The target was large ribosomal subunit protein uL29 from Bacteroidota.

Target sequence: MKYADIKTLPNKELVERYKEEKKRLTKMRFQNTVAQIENPHKMKEARKDVARMLTELNSRRQEAEMNAIERKINQSQEN

Starting nanobody, numbered sequentially along the chain: QVQLQESGGGLVQAGGSLRLSCAASGNFSVNNSMGWYRQAPGKEREFVAAIKRNGSTEYADSVKGRFTISRDNAKNTVYLQMNSLKPEDTAVYYCASIISSYWGQGTQVTVSS

Here is the predicted structure of the unmutated complex.
Amino acid sequence: MKYADIKTLPNKELVERYKEEKKRLTKMRFQNTVAQIENPHKMKEARKDVARMLTELNSRRQEAEMNAIERKINQSQEN
Amino acid sequence: QVQLQESGGGLVQAGGSLRLSCAASGNFSVNNSMGWYRQAPGKEREFVAAIKRNGSTEYADSVKGRFTISRDNAKNTVYLQMNSLKPEDTAVYYCASIISSYWGQGTQVTVSS
């Protein structure tokens, strides 16, 4: 999954995709503990996708916090 | 409910231009990550353009150089300027809050040859 595609998803969809990739990565880690993964490249790509999604989600969380602060300031000035 | 209202759609000839507007209610600010998406009949919804709080923009490859997303915080409105329109741009266009995942009702854009 390309990073540009991650940026295009609305937050609800990105959260669901992140949860799905986390589950997939956890399953692959368990399989690697009890048996070799036939394609280690898939595990590396899954880790990269999870990291990219978390980076974007954290950026969006910071933006949401700034928006909330701004709304409180504007509401106080309206009075 | 989310109160995003698209407008500016209509019928236009190929090569023409349209400007879409997305007005938000007073309790929902467009000064966050906002996007335009479109859905043609029988196709999946696809990304068109986004603008982040810091003003940086992203565009789908199919619209780069022809479409421009912009924002007017004073009017609490996001715009999509669509130039050099093609028949394949025909779709219902939706405005969305990327952070809150809220959607407008959509406005029809039809491009005739």

All structures and changes in binding were computed from modelled interfaces rather than measured.

The first variant changed the binder's glutamate 58 to tyrosine and isoleucine 99 to glutamate. Glu58, in CDR2, had formed a salt bridge with target Lys7, while Ile99, in CDR3, had rested against target Arg60 and Glu63. Predicted binding trailed that of the running best, the starting design. No reliable pose emerged. Losing the salt bridge or placing an acid beside Glu63 could each have been responsible.

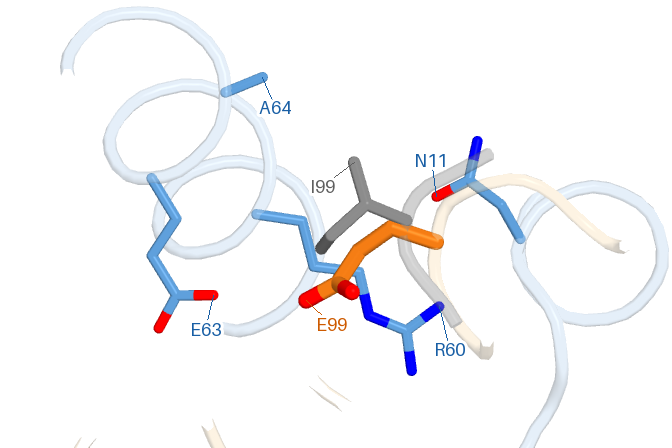
Isoleucine 99 to glutamate near target Asn11, Arg60, Glu63 and Ala64, with the old side chain gray, the new one orange and target residues blue. These views use one predicted model apiece and draw its polar contacts as dashes; the discussion ignores those that don't recur across predictions.

Lysine 52 to phenylalanine replaced a CDR2 residue that lay near the like charge of target Lys7. The modelled grip was looser than before. The variant could not be placed with confidence, so the contacts did not explain why removing an apparent repulsion failed to help.

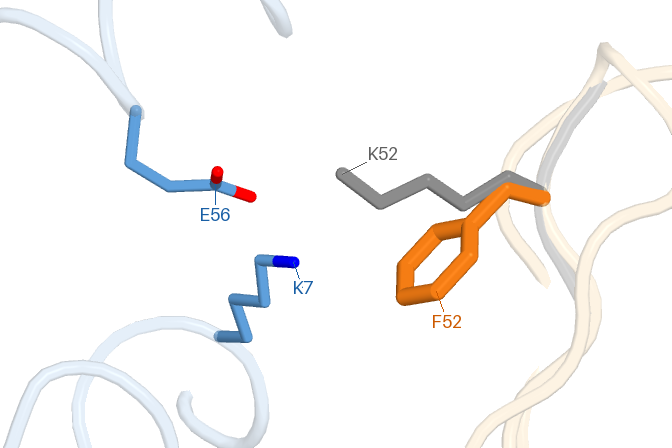
Lysine 52 to phenylalanine, laid onto the earlier pose, with target Lys7 and Glu56.

Serine 100 to aspartate altered a CDR3 position with no steady target contact. With this mutation, the binder was expected to track the running best closely. Asp100 likewise found no lasting partner, which probably explained the indifference, and serine was retained.

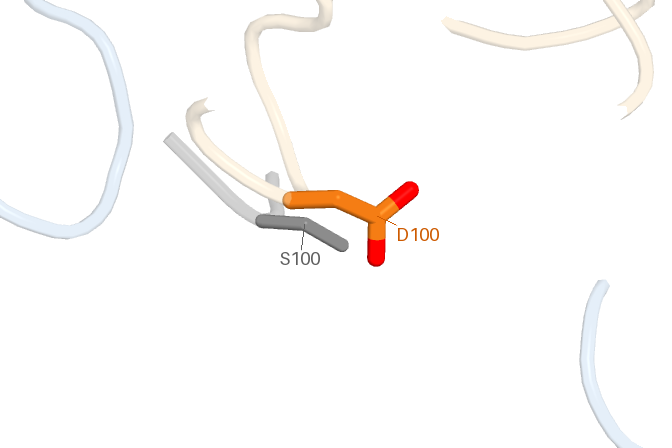
Serine 100 to aspartate, with no target residue close enough to be drawn.

Isoleucine 99 to tyrosine enlarged the side chain lying against target Arg60 and Glu63. Computed binding fell below that of the running best. The pose was uncertain, but a site formed by these long side chains may have suited a compact, branched hydrocarbon better than a rigid ring.

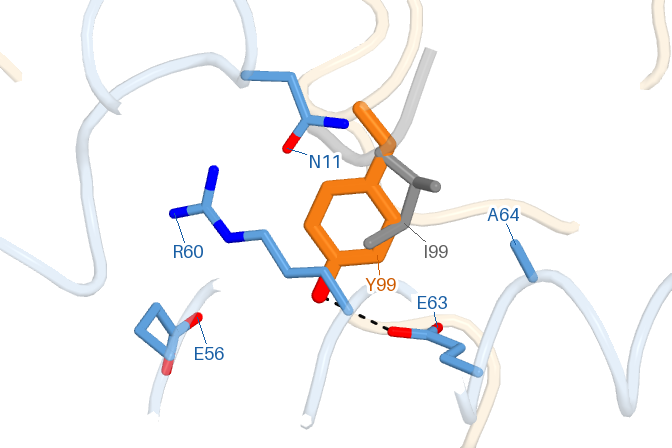
Isoleucine 99 to tyrosine among target Asn11, Glu56, Arg60, Glu63 and Ala64.

Serine 33 to alanine removed a hydroxyl from CDR1, where Ser33 had hydrogen-bonded to target Glu63 through both backbone and side chain. The predicted hold on the target weakened. No dependable pose remained. Since alanine preserved the backbone donor, the hydroxyl's bond to the carboxylate was probably the important loss.

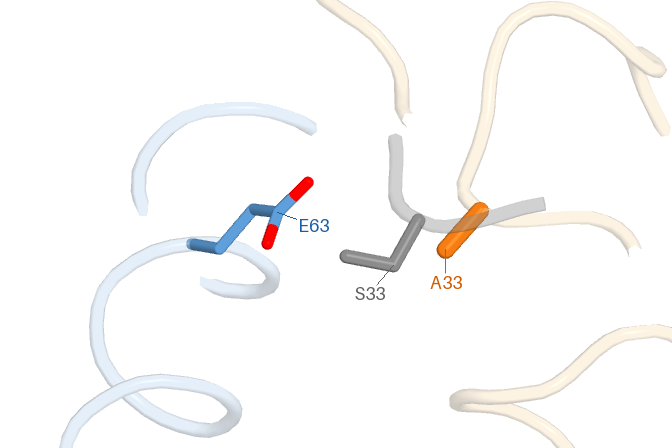
Serine 33 to alanine beside target Glu63.

The next variant combined phenylalanine 28 to tyrosine with asparagine 32 to threonine, both in CDR1. Phe28 had lacked a steady contact, and Asn32 had only grazed target Glu63 and Asn67. With this pair, the binder was predicted to outbind the running best, and both mutations were carried forward. Thr32 hydrogen-bonded to Glu63 and Asn67, and binder Ile99 gained packing against target Ala64, while Tyr28 had no stable partner. A short hydroxyl side chain bridging two polar residues on the target helix was the likelier source of the gain, although neither mutation was tested alone.

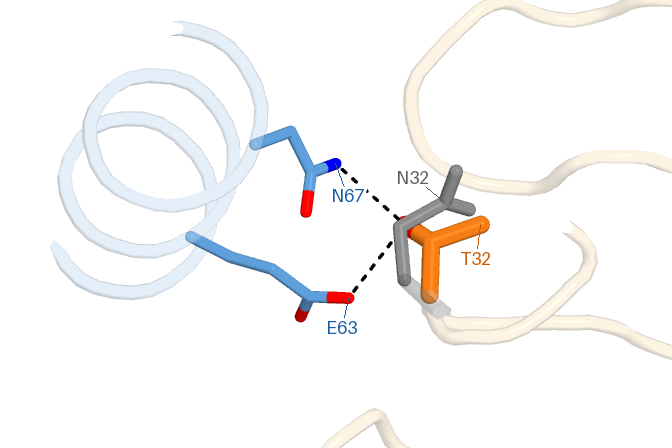
Asparagine 32 to threonine with target Glu63 and Asn67.

Threonine 32 to arginine and serine 33 to arginine then replaced both CDR1 hydroxyls bonded to target Glu63, one of which also reached Asn67. Predicted binding fell far short of the running best. The model found no convincing pose. Although arginine complements glutamate in charge, two such long side chains probably could not fit where short hydrogen bonds had been.

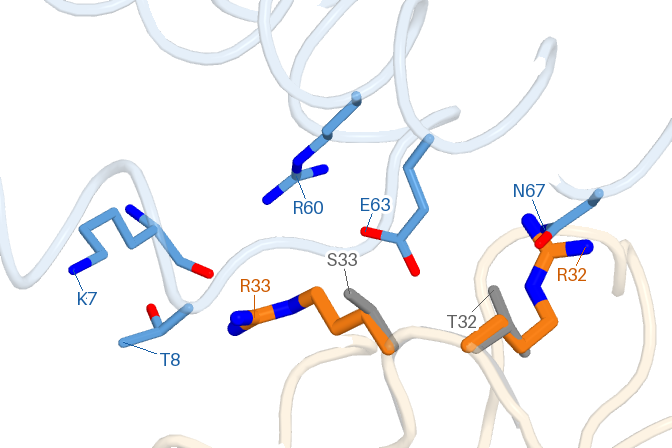
Threonine 32 and serine 33 to arginine, laid onto the earlier pose, with target Lys7, Thr8, Arg60, Glu63 and Asn67.

Asparagine 31 to histidine was paired with threonine 32 to asparagine. Asn31 had brushed target Asn67 and Glu70, whereas Thr32 had bonded to Glu63 and Asn67. The computed grip was looser than before. The placement was unreliable; restoring asparagine presumably forfeited the threonine's bonds, though His31 may also have contributed.

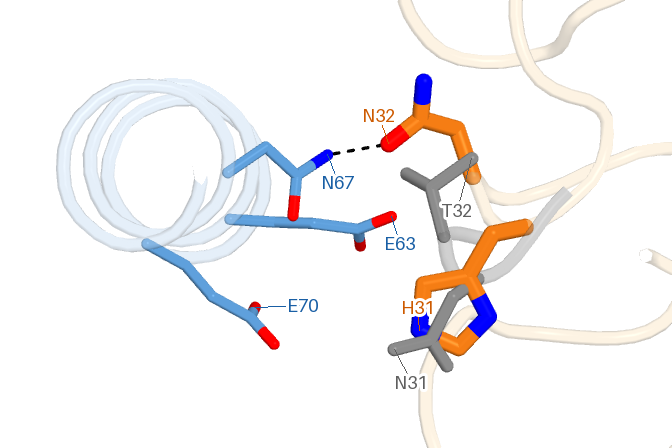
Asparagine 31 to histidine and threonine 32 to asparagine near target Glu63, Asn67 and Glu70.

Serine 100 to aspartate was tried again, now alongside Tyr28 and Thr32, with Ser100 still lacking a steady partner. With aspartate included, the binder was expected to outperform the running best, and the mutation was kept. Asp100 formed a salt bridge with target Arg71, against which binder Tyr28 also packed in this design. The CDR1 mutations may have settled the binder so that the previously unproductive carboxylate could reach Arg71.

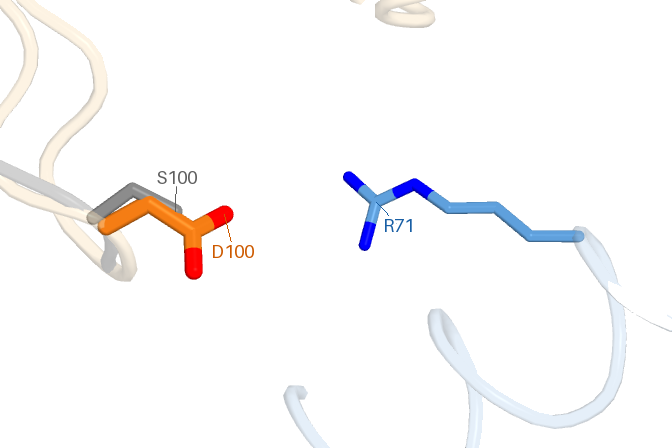
Serine 100 to aspartate with target Arg71.

Serine 33 to aspartate came together with isoleucine 98 to threonine. Ser33 had bonded twice to target Glu63, and Ile98, in CDR3, had made a backbone-to-backbone hydrogen bond with target Asn11. Modelled binding lagged far behind that of the running best. No trustworthy pose was obtained. Aspartate probably replaced a donor to Glu63 with a repelling charge, although the effect of Thr98 could not be separated.

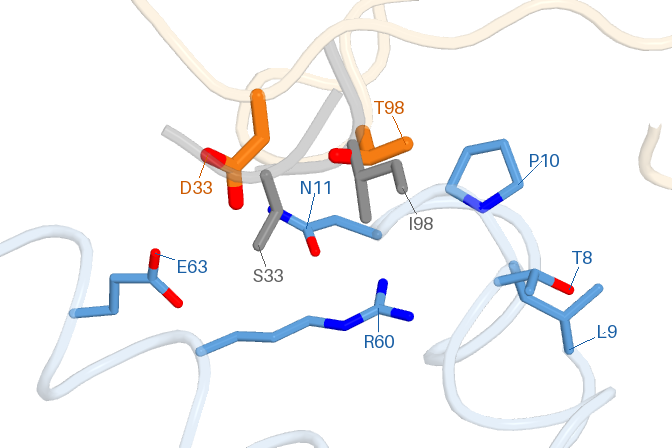
Serine 33 to aspartate and isoleucine 98 to threonine near target Thr8, Leu9, Pro10, Asn11, Arg60 and Glu63.

Serine 33 to aspartate was next paired with isoleucine 98 to asparagine, altering the same partners of target Glu63 and Asn11. The predicted grip was much looser than that of the running best. The pose was again unresolved. The shared Asp33 was a plausible cause, but both variants also made position 98 polar, which may have carried its own cost.

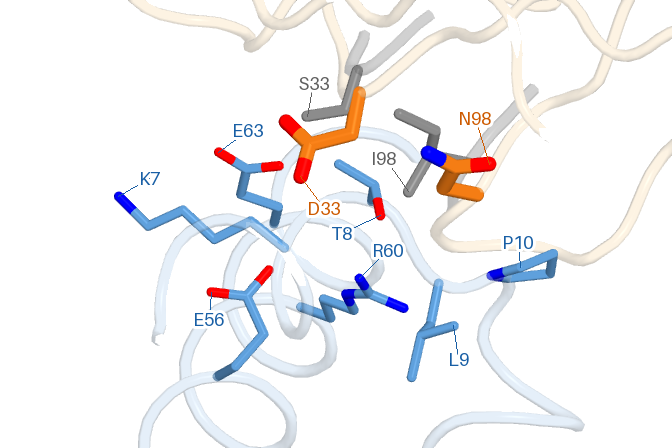
Serine 33 to aspartate and isoleucine 98 to asparagine near target Lys7, Thr8, Leu9, Pro10, Glu56, Arg60 and Glu63.

Isoleucine 98 to valine and isoleucine 99 to leucine kept both positions aliphatic. Ile98 had supplied the backbone bond to target Asn11, and Ile99 had packed against Arg60, Glu63 and Ala64. With these mutations, the binder was predicted to underperform the running best. Both new residues preserved those contacts, but binder Thr32 lost its bond to Glu63 and binder Arg53 its packing on target Met66. Small changes in CDR3 shape therefore seemed to disturb the neighbouring loops.

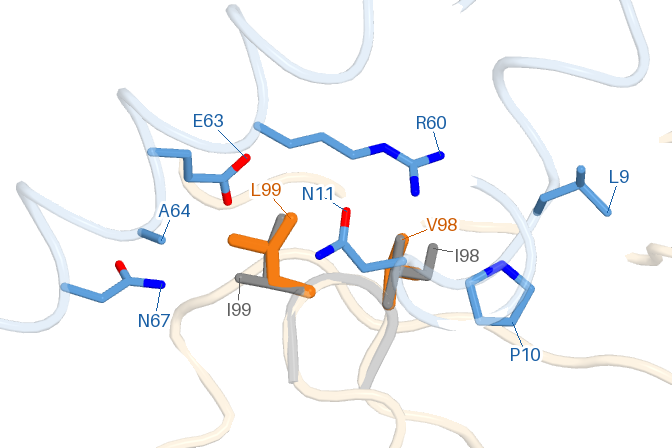
Isoleucine 98 to valine and isoleucine 99 to leucine with target Leu9, Pro10, Asn11, Arg60, Glu63, Ala64 and Asn67.

Lysine 52 to glutamine and aspartate 100 to phenylalanine removed the charge near target Lys7 and the salt bridge to target Arg71. Computed binding was far weaker than that of the running best. Without a credible pose the cause remained unclear, although Phe100 offered neither a charge nor a hydrogen-bonding side chain to a polar patch.

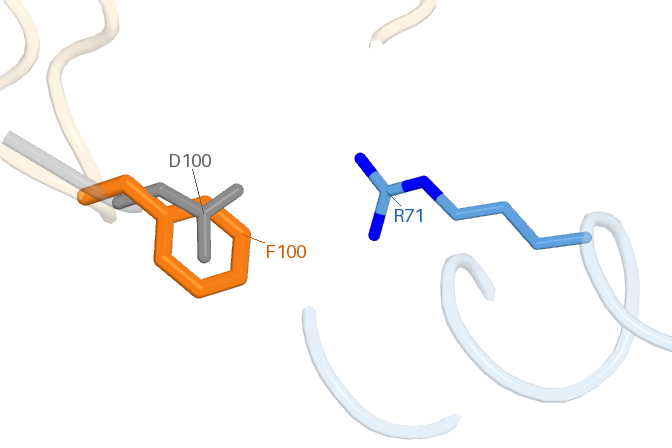
Aspartate 100 to phenylalanine, laid onto the earlier pose, with target Arg71.

Tyrosine 28 to glutamine accompanied isoleucine 99 to asparagine. Tyr28 had leaned on target Arg71, and Ile99 on Arg60, Glu63 and Ala64. The modelled hold on the target loosened greatly. The binder could not be positioned reliably, plausibly because two packing side chains had given way to polar amides at once.

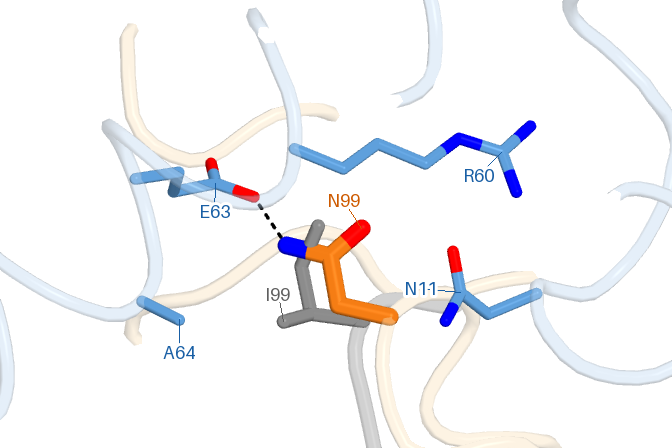
Isoleucine 99 to asparagine among target Asn11, Arg60, Glu63 and Ala64.

Tyrosine 28 to phenylalanine and aspartate 100 to tyrosine changed two residues that contacted target Arg71, by packing and by a salt bridge respectively. With both included, the binder was expected to roughly match the running best, and neither was adopted. Phe28 had no steady contact, but Tyr100 hydrogen-bonded to target Asn67. That bond may have offset the losses, suggesting that position 100 could accept a ring bearing a polar group.

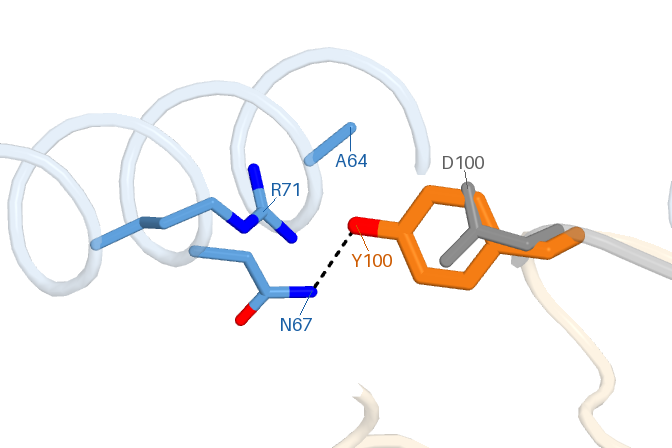
Aspartate 100 to tyrosine with target Ala64, Asn67 and Arg71.

Lysine 52 to phenylalanine was then combined with glutamate 58 to arginine. Lys52 still lay near target Lys7, while Glu58 no longer held a steady contact. Predicted binding far surpassed that of the running best, and both mutations were kept. Phe52 packed against Lys7 and Arg58 against target Thr8. Elsewhere, binder Val2 met target Arg71, and the backbones of binder Gly26 and Asn27 bonded to Arg71 and Asn74 respectively, while binder Ser101 lost its bond to the backbone of Asn11. These distant changes suggested that the whole nanobody had shifted. Because Phe52 alone had been unfavourable in the starting design, its value probably depended on Arg58, the intervening mutations, or both.

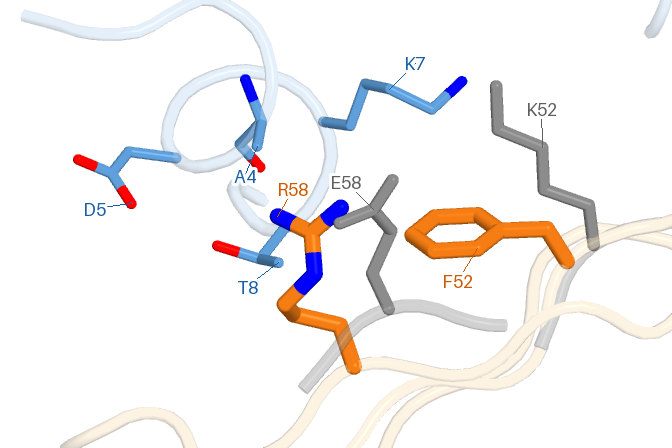
Lysine 52 to phenylalanine and glutamate 58 to arginine with target Ala4, Asp5, Lys7 and Thr8.

This variant was the best overall, with a confidently modelled interface and far stronger predicted binding than the start. It carried phenylalanine 28 to tyrosine, asparagine 32 to threonine, lysine 52 to phenylalanine, glutamate 58 to arginine and serine 100 to aspartate.

Final sequence: QVQLQESGGGLVQAGGSLRLSCAASGNYSVNTSMGWYRQAPGKEREFVAAIFRNGSTRYADSVKGRFTISRDNAKNTVYLQMNSLKPEDTAVYYCASIIDSYWGQGTQVTVSS

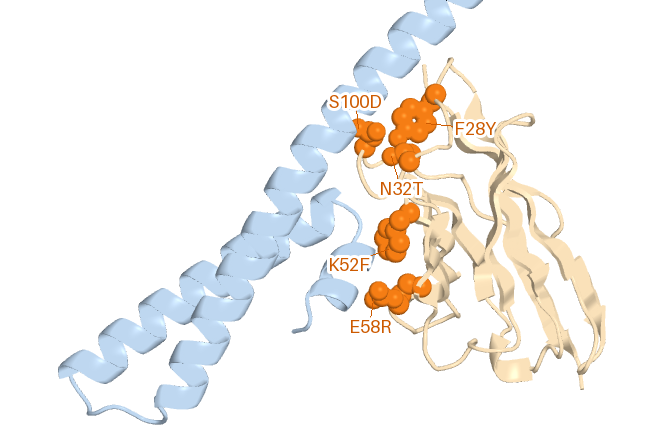
The final complex, with the target pale blue, the binder pale orange and side chains differing from the start as orange spheres.

The predictions favoured a binder that engaged two regions of uL29. Along the helix bearing Glu63 and Asn67, they favoured short hydroxyl side chains at binder positions 32 and 33, isoleucine at 99 against target Arg60, Glu63 and Ala64, and arginine at 53 to pair with target Glu70. Position 100 suited a polar group once CDR1 had changed; in the final model, Asp100 and Tyr28 both bonded to Asn67 rather than contacting Arg71. Near the target's amino terminus, the favoured arrangement placed Phe52 and Arg58 together against Lys7 and Thr8, and kept the backbone bond from Ile98 to Asn11. The binder's framework completed this patch, with Tyr37, Phe47 and Trp103 around target Thr8 and Pro10, and Arg45 paired with target Glu13. The predictions argued against removing the hydroxyls at 32 and 33, introducing charges there, or replacing the isoleucines at 98 and 99, although much of that evidence came from paired mutations.